# Mutating a minibinder against succinyl-diaminopimelate desuccinylase

An arginine on a loop, offering both a positive charge and a flat face for packing, marks this site on succinyl-diaminopimelate desuccinylase from Bacteroidota. An 84-residue minibinder meets it and the neighboring helices mainly through its first helix and first strand.

Target sequence: MPVESVEQLHAEAVALLKRLISTPSFSREEEAAADLIEQFLRRKGFSPQRQGNNVWCRAENCPPDAPQLLLNSHHDTVRPASGWTKDPFTPLQEEDVLWGLGSNDAGASAVALLAAFCYLSQLPQLPYRLLVAITAEEEISGQGGIASLLPQLGDIALAIVGEPTLGQLAIAEKGLMVLDCLVRGQAGHAARDEGENALYKALPLLEWFRTHQFPKVSPLLGPVKMSVTQIQAGQQHNVVPDECRFVVDVRTNECYQNEELLALIRQGVSAEVTPRSTRLNSSGIASDHPLLQRAREMGLSLFGSPTLSDQALMPFPSVKIGPGDSARSHTADEYIRLSEIRAGIQLYIDLLQDLHL

Starting binder: DDDDDDSLSVFFSGNPEDYKSNLQAVILALKIFIFRRKRKGRDPSKLEEALEQAKKALEKGVVKKAYLNIKNGEVEVVFEFEEQ

Structure prediction before any mutation:
């Protein structure tokens, strides 16, 4: 029955992170990591729920009609980069540094959010209905991750998404579309005037993608950015190519929905344009939201994030914030500081305690 | 009083290589404790001085060691820079 201190919760968070590092949890292979998180919550006296490899839990110290606040991070990792000098699955601690795959992205945020959830759940009452979800498939934006869970959660007024941001608050995040483009031509011998060279037909389209500027520019995220990143055409030097395929990476802003941008792109180019998905929209939070007043009182830096998280799948207000540094993510010899986790736990508590939505 | 929950010792050395992110972690910790001290009606000035030192250290160069200790209202901050 004694209230656990932040120091005690920090020790437990670090212990859990070490177990998570020891437990490979590649996207769609997170069952054992999800088991560990579920067991942690049960040992703390909660009744967690599970859907696939997603683990979620509600606090009970809340009025039943209060707005819902979601704490979310992920337990899946990418595969280890090729330059690791340490065993990525052996948690190695030297003083304040803990090495291991997923220690920074996003294990530290996940365990810090779990610790903050435990702390806030001990308070006499919260002004919101608090829930935590540590979910799968974030690294691939998979349908078995947060997207599959959201329909069960009800209306969410605000989400805090844990990712390494050096404790800086991302209040807007770019969305993403990847476009598979096909230009058709007509084959013929390269020495003749017949045929329609698909590669040559693609040239003005590549230029369009390189130079086109959509008129709505986000104050925080900037303009929509389009980059052609792959192109393939032709098989033989003496045959006019009848097909040119290229790939466009589109980084979107909050001024457009992805479907709107897709329609504009299709009007602007004469290619067959197929999005791999339109699901990953830009996300963020209104500038007058009470969370932002709290963040300013705390002296937190606010920024627009160029990188994607599960916020892209959230149709409600959200921010991204957590311990660690995105520069360490997806790199060899990934690490987190234990003191970063400690500060992260306190960061989440101070951001959320007595917050009125 | 719950000041024991406000204790933090931060120590890092010149390994790993990303000294800027290390110092950003110290800056975050200082911002948190300044906020908590202000909410409790306590004087944050020693922490604010430390925050300015940390921000300036971020601009000066590679930090060999940083030590920050906050306990029972006492603040100790030390930065050690590498020779160029």
């Amino acid at each position: 029955m004694p209230v656990e201190s932040v120091e005690q919760l920090h020790a437990e968070a670090v212990a859990l992170l070490k177990r998570l590092i020891s437990t490979p949890s590649f996207s769609r292979e997170e069952e054992a990591a999800a088991d560990l998180i579920e067991q942690f919550l049960r040992r703390k006296g909660f009744s967690p729920q599970r859907q696939g490899n997603n683990v979620w839990c509600r606090a009970e110290n809340c009025p039943p009609d209060a707005p819902q606040l979601l704490l979310n991070s992920h337990h899946d990792t990418v595969r280890p980069a090729s330059g690791w000098t340490k065993d990525p699955f052996t948690p190695l601690q030297e003083e304040d540094v803990l090495w291991g795959l997923g220690s920074n992205d996003a294990g530290a945020s996940a365990v810090a959010l779990l610790a903050a959830f435990c702390y806030l759940s001990q308070l006499p009452q919260l002004p919101y209905r608090l829930l935590v979800a540590i979910t799968a498939e974030e690294e691939i934006s998979g349908q078995g991750g947060i997207a599959s869970l959201l329909p069960q959660l009800g209306d969410i007024a605000l989400a805090i998404v844990g990712e390494p941001t050096l404790g800086q608050l991302a209040i807007a995040e770019k969305g993403l579309m990847v476009l598979d483009c096909l230009v058709r031509g007509q084959a013929g011998h390269a020495a003749r005037d017949e045929g329609e060279n698909a590669l040559y037909k693609a040239l003005p389209l590549l230029e369009w993608f390189r130079t086109h500027q959509f008129p709505k520019v986000s104050p925080l995220l900037g303009p929509v950015k389009m980059s052609v990143t792959q192109i393939q055409a032709g098989q033989q030097h003496n045959v006019v190519p009848d097909e040119c395929r290229f790939v466009v990476d589109v980084r979107t802003n909050e001024c457009y929905q992805n479907e709107e941008l897709l329609a504009l792109i299709r009007q602007g180019v004469s290619a067959e344009v197929t999005p791999r998905s339109t699901r990953l929209n830009s996300s963020g939070i209104a500038s007058d939201h009470p969370l932002l007043q709290r963040a300013r009182e705390m002296g937190l830096s606010l920024f627009g994030s160029p990188t994607l998280s599960d916020q892209a799948l959230m149709p409600f207000p959200s921010v991204k914030i957590g311990p660690g540094d995105s520069a360490r993510s997806h790199t060899a010899d990934e690490y987190i500081r234990l003191s970063e986790i400690r500060a992260g736990i306190q960061l989440y508590i101070d951001l959320l305690q007595d917050l009125h939505l | 009083d719950d000041d024991d929950d406000d204790s933090l010792s931060v120590f890092f050395s010149g390994n790993p290589e990303d000294y800027k992110s290390n110092l950003q972690a110290v800056i975050l910790a200082l911002k948190i404790f300044i906020f908590r001290r202000k909410r409790k009606g306590r004087d944050p000035s020693k922490l604010e001085e430390a925050l300015e030192q940390a921000k300036k250290a971020l601009e000066k160069g590679v930090v060999k060691k940083a030590y920050l200790n906050i306990k029972n209202g006492e603040v100790e901050v030390v930065f050690e820079f590498e020779e160029q």

All structures and changes in binding here are computed predictions, unconfirmed by measurement. Each candidate is made from the template, the best design so far.

## 1. Asp4Ser

If Asp4Ser is introduced, binding is predicted to stay about the same. Neither side chain makes steady target contact from this position in the binder's acidic N-terminal loop, so the charge seems dispensable. The template keeps Asp4.

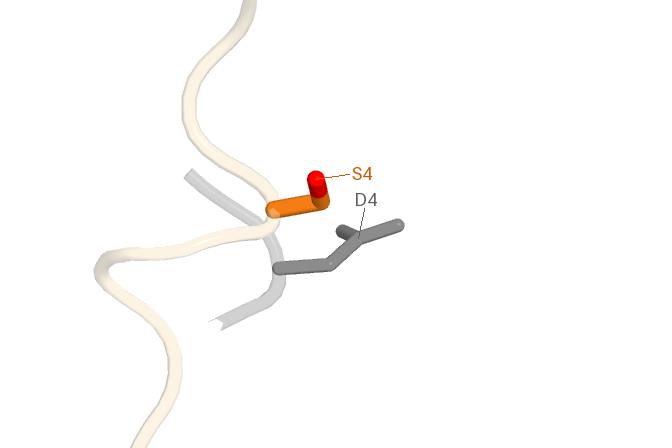
Asp4Ser, with the old side chain gray and the new one orange; target residues, blue in other close-ups, are too distant to appear. Only one of the repeated predictions is pictured each time, with dashes for its possible hydrogen bonds; some don't hold up in repeat predictions, and the text doesn't count them.

## 2. Lys31Phe

By the model's reckoning, the Lys31Phe variant binds far more weakly than the template. Lys31, in the binder's first helix, rests against target Gly299 and hydrogen-bonds to its backbone. A phenyl ring cannot make that bond, but the variant has no reliable placement, so the cause is uncertain. Lys31 stays.

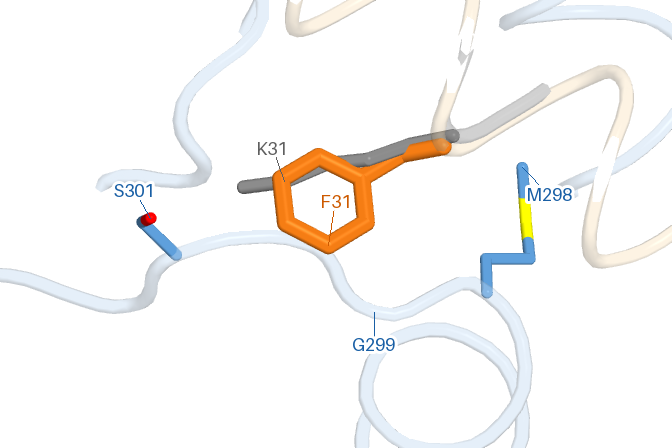
Lys31Phe, laid onto the earlier design's pose, beside target Met298, Gly299 and Ser301.

## 3. Ser21His

Carrying Ser21His, the binder is expected to bind much more weakly than the template. Ser21, in the first helix, sits against target Leu166 and Asp325. Histidine hydrogen-bonds to Asp325, but both this position and binder Gln24 lose contact with Leu166. The larger side chain may nudge the helix away, and it is dropped.

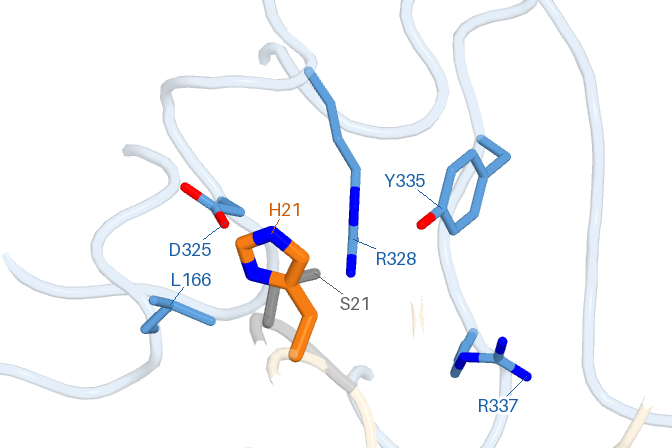
Ser21His among target Leu166, Asp325, Arg328, Tyr335 and Arg337.

## 4. Ser21Tyr

Versus the template, the Ser21Tyr variant is predicted to be the weaker binder by far. No dependable pose shows what replaces serine's contacts with target Leu166 and Asp325. Together with histidine, the result suggests too little room for a ring. Ser21 stays.

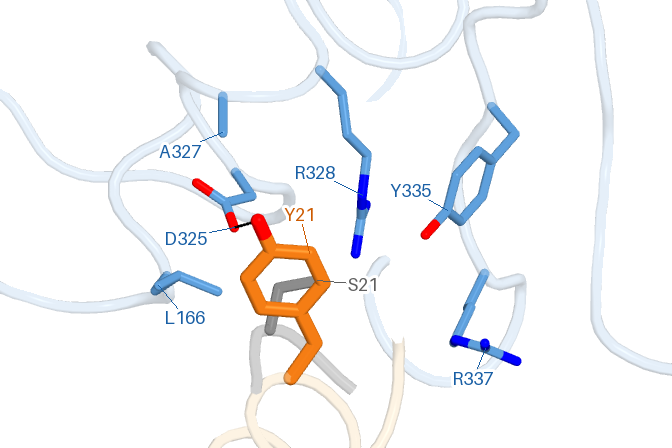
Ser21Tyr with target Leu166, Asp325, Ala327, Arg328, Tyr335 and Arg337.

## 5. Pro16Met

With Pro16Met, the binder's modelled hold on the target is essentially unchanged. Neither rigid proline nor flexible methionine touches the target steadily from this binder loop, which may explain the indifference. The template keeps proline.

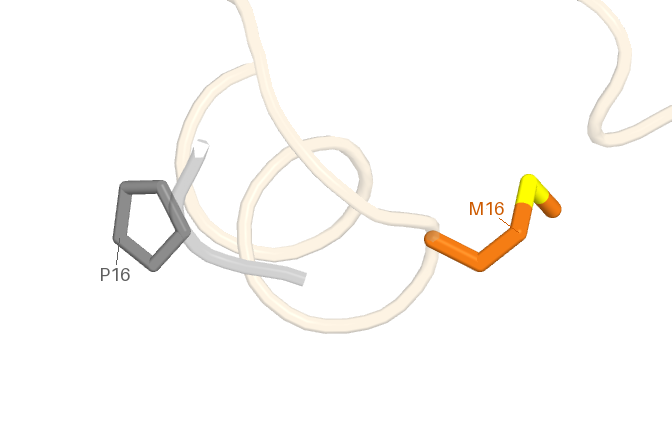
Pro16Met, with the old binder laid onto the new pose and no target residue near enough to draw.

## 6. Pro16Leu

As for Pro16Leu, the binder ends up binding worse in the prediction. Leucine also lacks steady target contact, while Phe12, on the binder's first strand, loses its packing against target Arg337. The effect may be indirect, though the contacts do not explain why leucine differs from methionine. Pro16 stays.

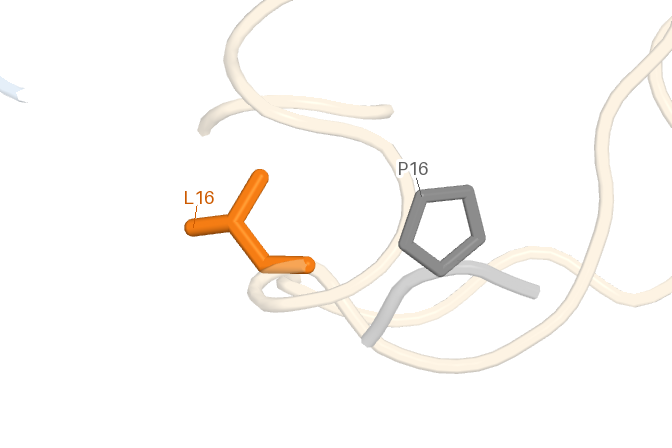
Pro16Leu, with the old binder laid onto the new pose and no target residue within drawing range.

## 7. Ala25Leu

If Ala25Leu is introduced, binding is expected to improve. Ala25, in the binder's first helix, touches only target Glu340, whereas leucine also reaches Ser339. The larger nonpolar side chain plausibly fills space against the target helix, outweighing the loss of binder Phe12's contact with target Arg337. This candidate becomes the template.

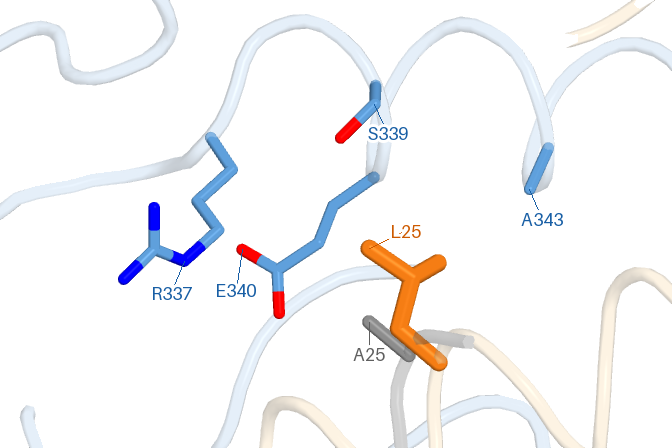
Ala25Leu beside target Arg337, Ser339, Glu340 and Ala343.

## 8. Leu8Phe

By the model's reckoning, the Leu8Phe variant is a stronger binder than the template. On the binder's first strand, Leu8 leans on target Arg342 alone. Phenylalanine spreads across Ser339, Arg342 and Ala343, and binder Val10 also settles against Ser339. The broad ring seems to cover this helical turn better, and it is carried forward with Leu25.

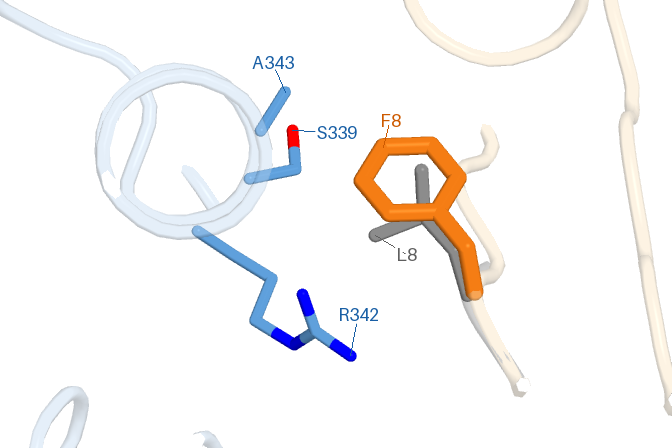
Leu8Phe with target Ser339, Arg342 and Ala343.

## 9. Val10Thr and Asn22Tyr

Carrying Val10Thr and Asn22Tyr, the binder is predicted to bind more strongly than the template. On the first strand, threonine replaces valine's packing against target Ser339 with hydrogen bonds to Asp96 and Ser339. In the first helix, tyrosine trades asparagine's hydrogen bond to target Arg337 for packing against it.

The interface also widens: binder Phe11 meets target Glu95, and binder Pro16 meets target Val97 and Trp99. This candidate alone cannot divide the credit between its mutations. Both enter the template.

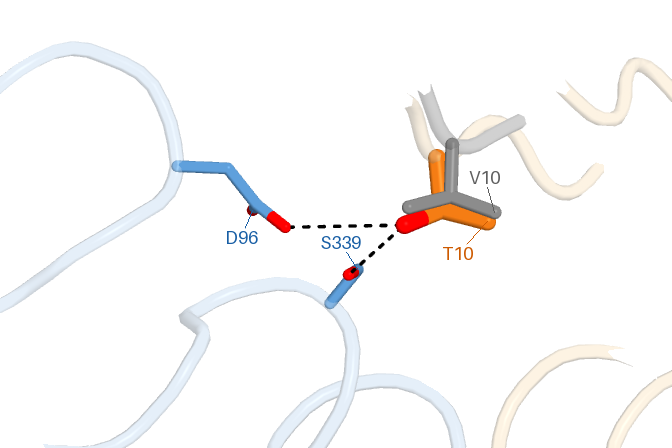
Val10Thr beside target Asp96 and Ser339.

## 10. Phe8Tyr

Versus the template, the Phe8Tyr variant is predicted to be an equally good binder. The ring still covers target Ser339, Arg342 and Ala343, and tyrosine adds a hydrogen bond to the Ser339 backbone. Binder Ser21 loses its hydrogen bond to target Arg337, perhaps offsetting that gain. Phe8 stays.

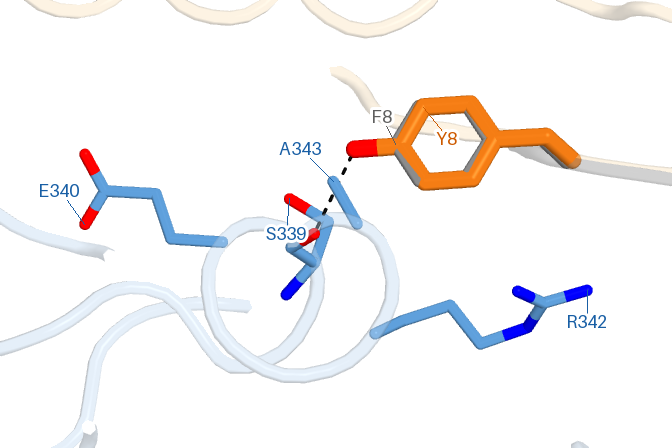
Phe8Tyr with target Ser339, Glu340, Arg342 and Ala343.

## 11. Thr10Val

With Thr10Val, the binder's computed hold loosens sharply. Valine is similar in size and still touches target Ser339, but has no hydroxyl to bond with Asp96 and Ser339. Binder Phe11 and Pro16 also lose target Glu95 and Trp99, respectively. Because Tyr22 remains, this reversal isolates Thr10, whose bonds likely anchor that side of the interface. The template keeps threonine.

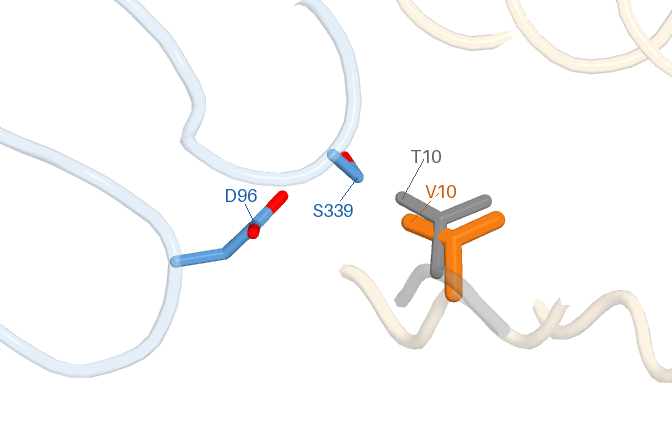
Thr10Val beside target Asp96 and Ser339.

## 12. Tyr22Phe

As for Tyr22Phe, the modelled binder ends up binding about as well as before. Phenylalanine lies against target Arg337 as tyrosine does, and binder Lys31 gains a hydrogen bond to target Ser301. The ring appears to matter more than its hydroxyl, consistent with arginine's attraction to aromatic faces. Tyr22 stays.

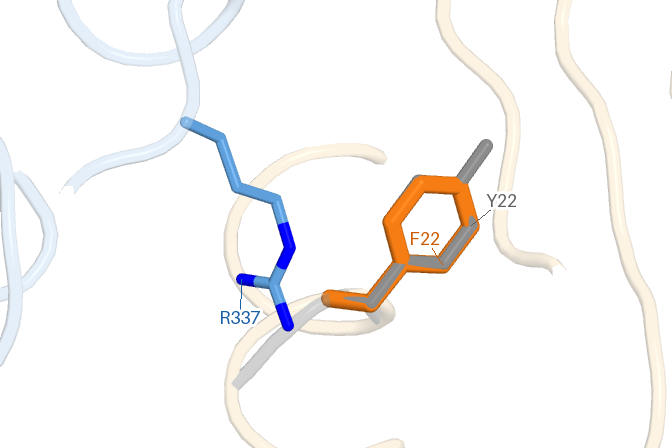
Tyr22Phe next to target Arg337.

## 13. Tyr22Lys

If Tyr22Lys is introduced, binding is predicted to weaken greatly. Lysine still touches target Arg337 but brings a second positive charge close to it. Repulsion may explain why binder Phe11 leaves target Glu95, and binder Pro16 leaves target Val97 and Trp99. The mutation is dropped.

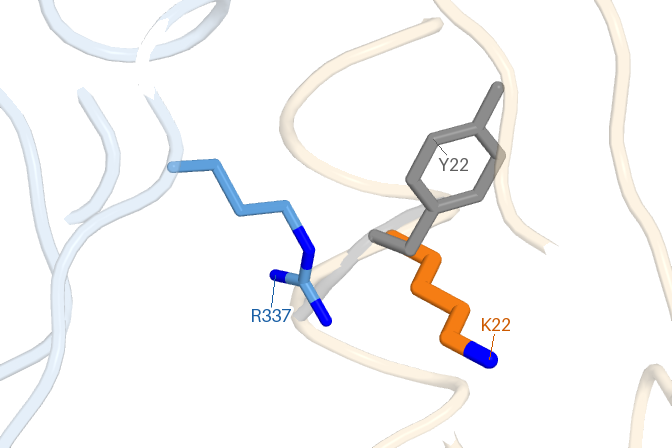
Tyr22Lys next to target Arg337.

## 14. Ile32Arg

By the model's reckoning, the Ile32Arg variant is a weaker binder than the template. Ile32, in the binder's first helix, nestles against target Gln346 and Leu347. Arginine keeps both contacts, touches Met298, hydrogen-bonds to its backbone and forms a salt bridge with Asp350. These gains do not explain the outcome; partly burying a charge among nonpolar residues may cost more than they return. Ile32 stays.

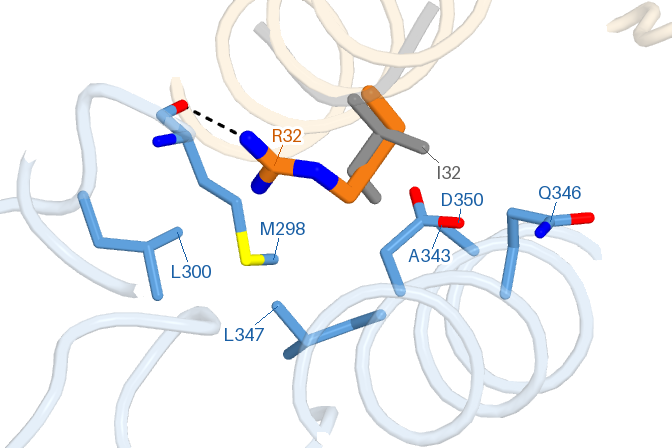
Ile32Arg among target Met298, Leu300, Ala343, Gln346, Leu347 and Asp350.

## 15. Tyr22Asp

Carrying Tyr22Asp, the binder is predicted to bind more weakly than the template. Aspartate replaces ring packing with a salt bridge to target Arg337, and binder Phe11 gains a backbone hydrogen bond to that arginine. However, binder Thr10 loses its bonds to target Asp96 and Ser339, and Phe11 leaves target Glu95. The charge pairing may shift the strand out of position. Tyr22 stays.

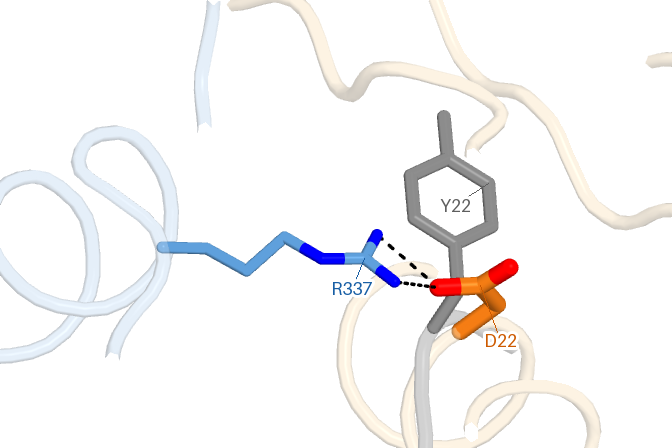
Tyr22Asp next to target Arg337.

## What the target wants

The best design is candidate 9, which carries Leu8Phe, Val10Thr, Asn22Tyr and Ala25Leu. It is predicted to bind far better than the starting binder, with a confidently modelled interface.

Final sequence: DDDDDDSFSTFFSGNPEDYKSYLQLVILALKIFIFRRKRKGRDPSKLEEALEQAKKALEKGVVKKAYLNIKNGEVEVVFEFEEQ

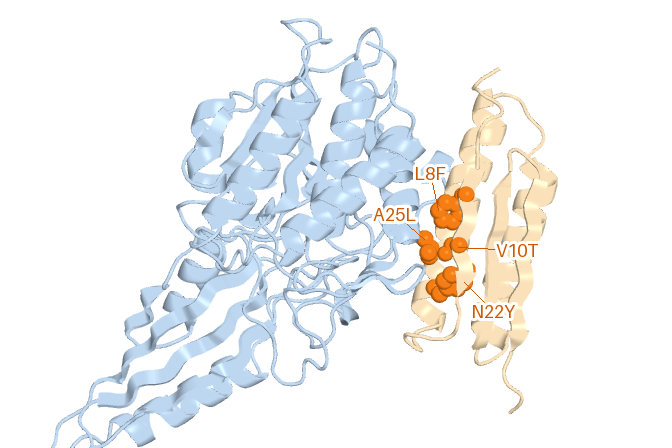
The final complex, with the target pale blue, the binder pale orange and side chains that differ from the start as orange spheres.

On the binder's first strand, the predictions favor an aromatic ring at position 8 over target Ser339, Arg342 and Ala343, and threonine at 10 bridging target Asp96 and Ser339. On its first helix, they favor small serine at 21, tyrosine or phenylalanine at 22 against target Arg337, and leucine at 25 against target Ser339 and Glu340. Further along, they favor lysine at 31 for the target's Gly299 backbone and nonpolar isoleucine at 32 against target Leu347. Binder Leu28 and Phe35 add packing, and Arg36 pairs with target Asp350, though these three are untested.

The predictions disfavor bulky rings at binder position 21, phenylalanine at 31, valine at 10, leucine at 16, arginine at 32 and either charge at 22, especially a positive one. An added hydrogen bond or salt bridge is not enough here: the favored mutations extend the interface while preserving most of its existing contacts.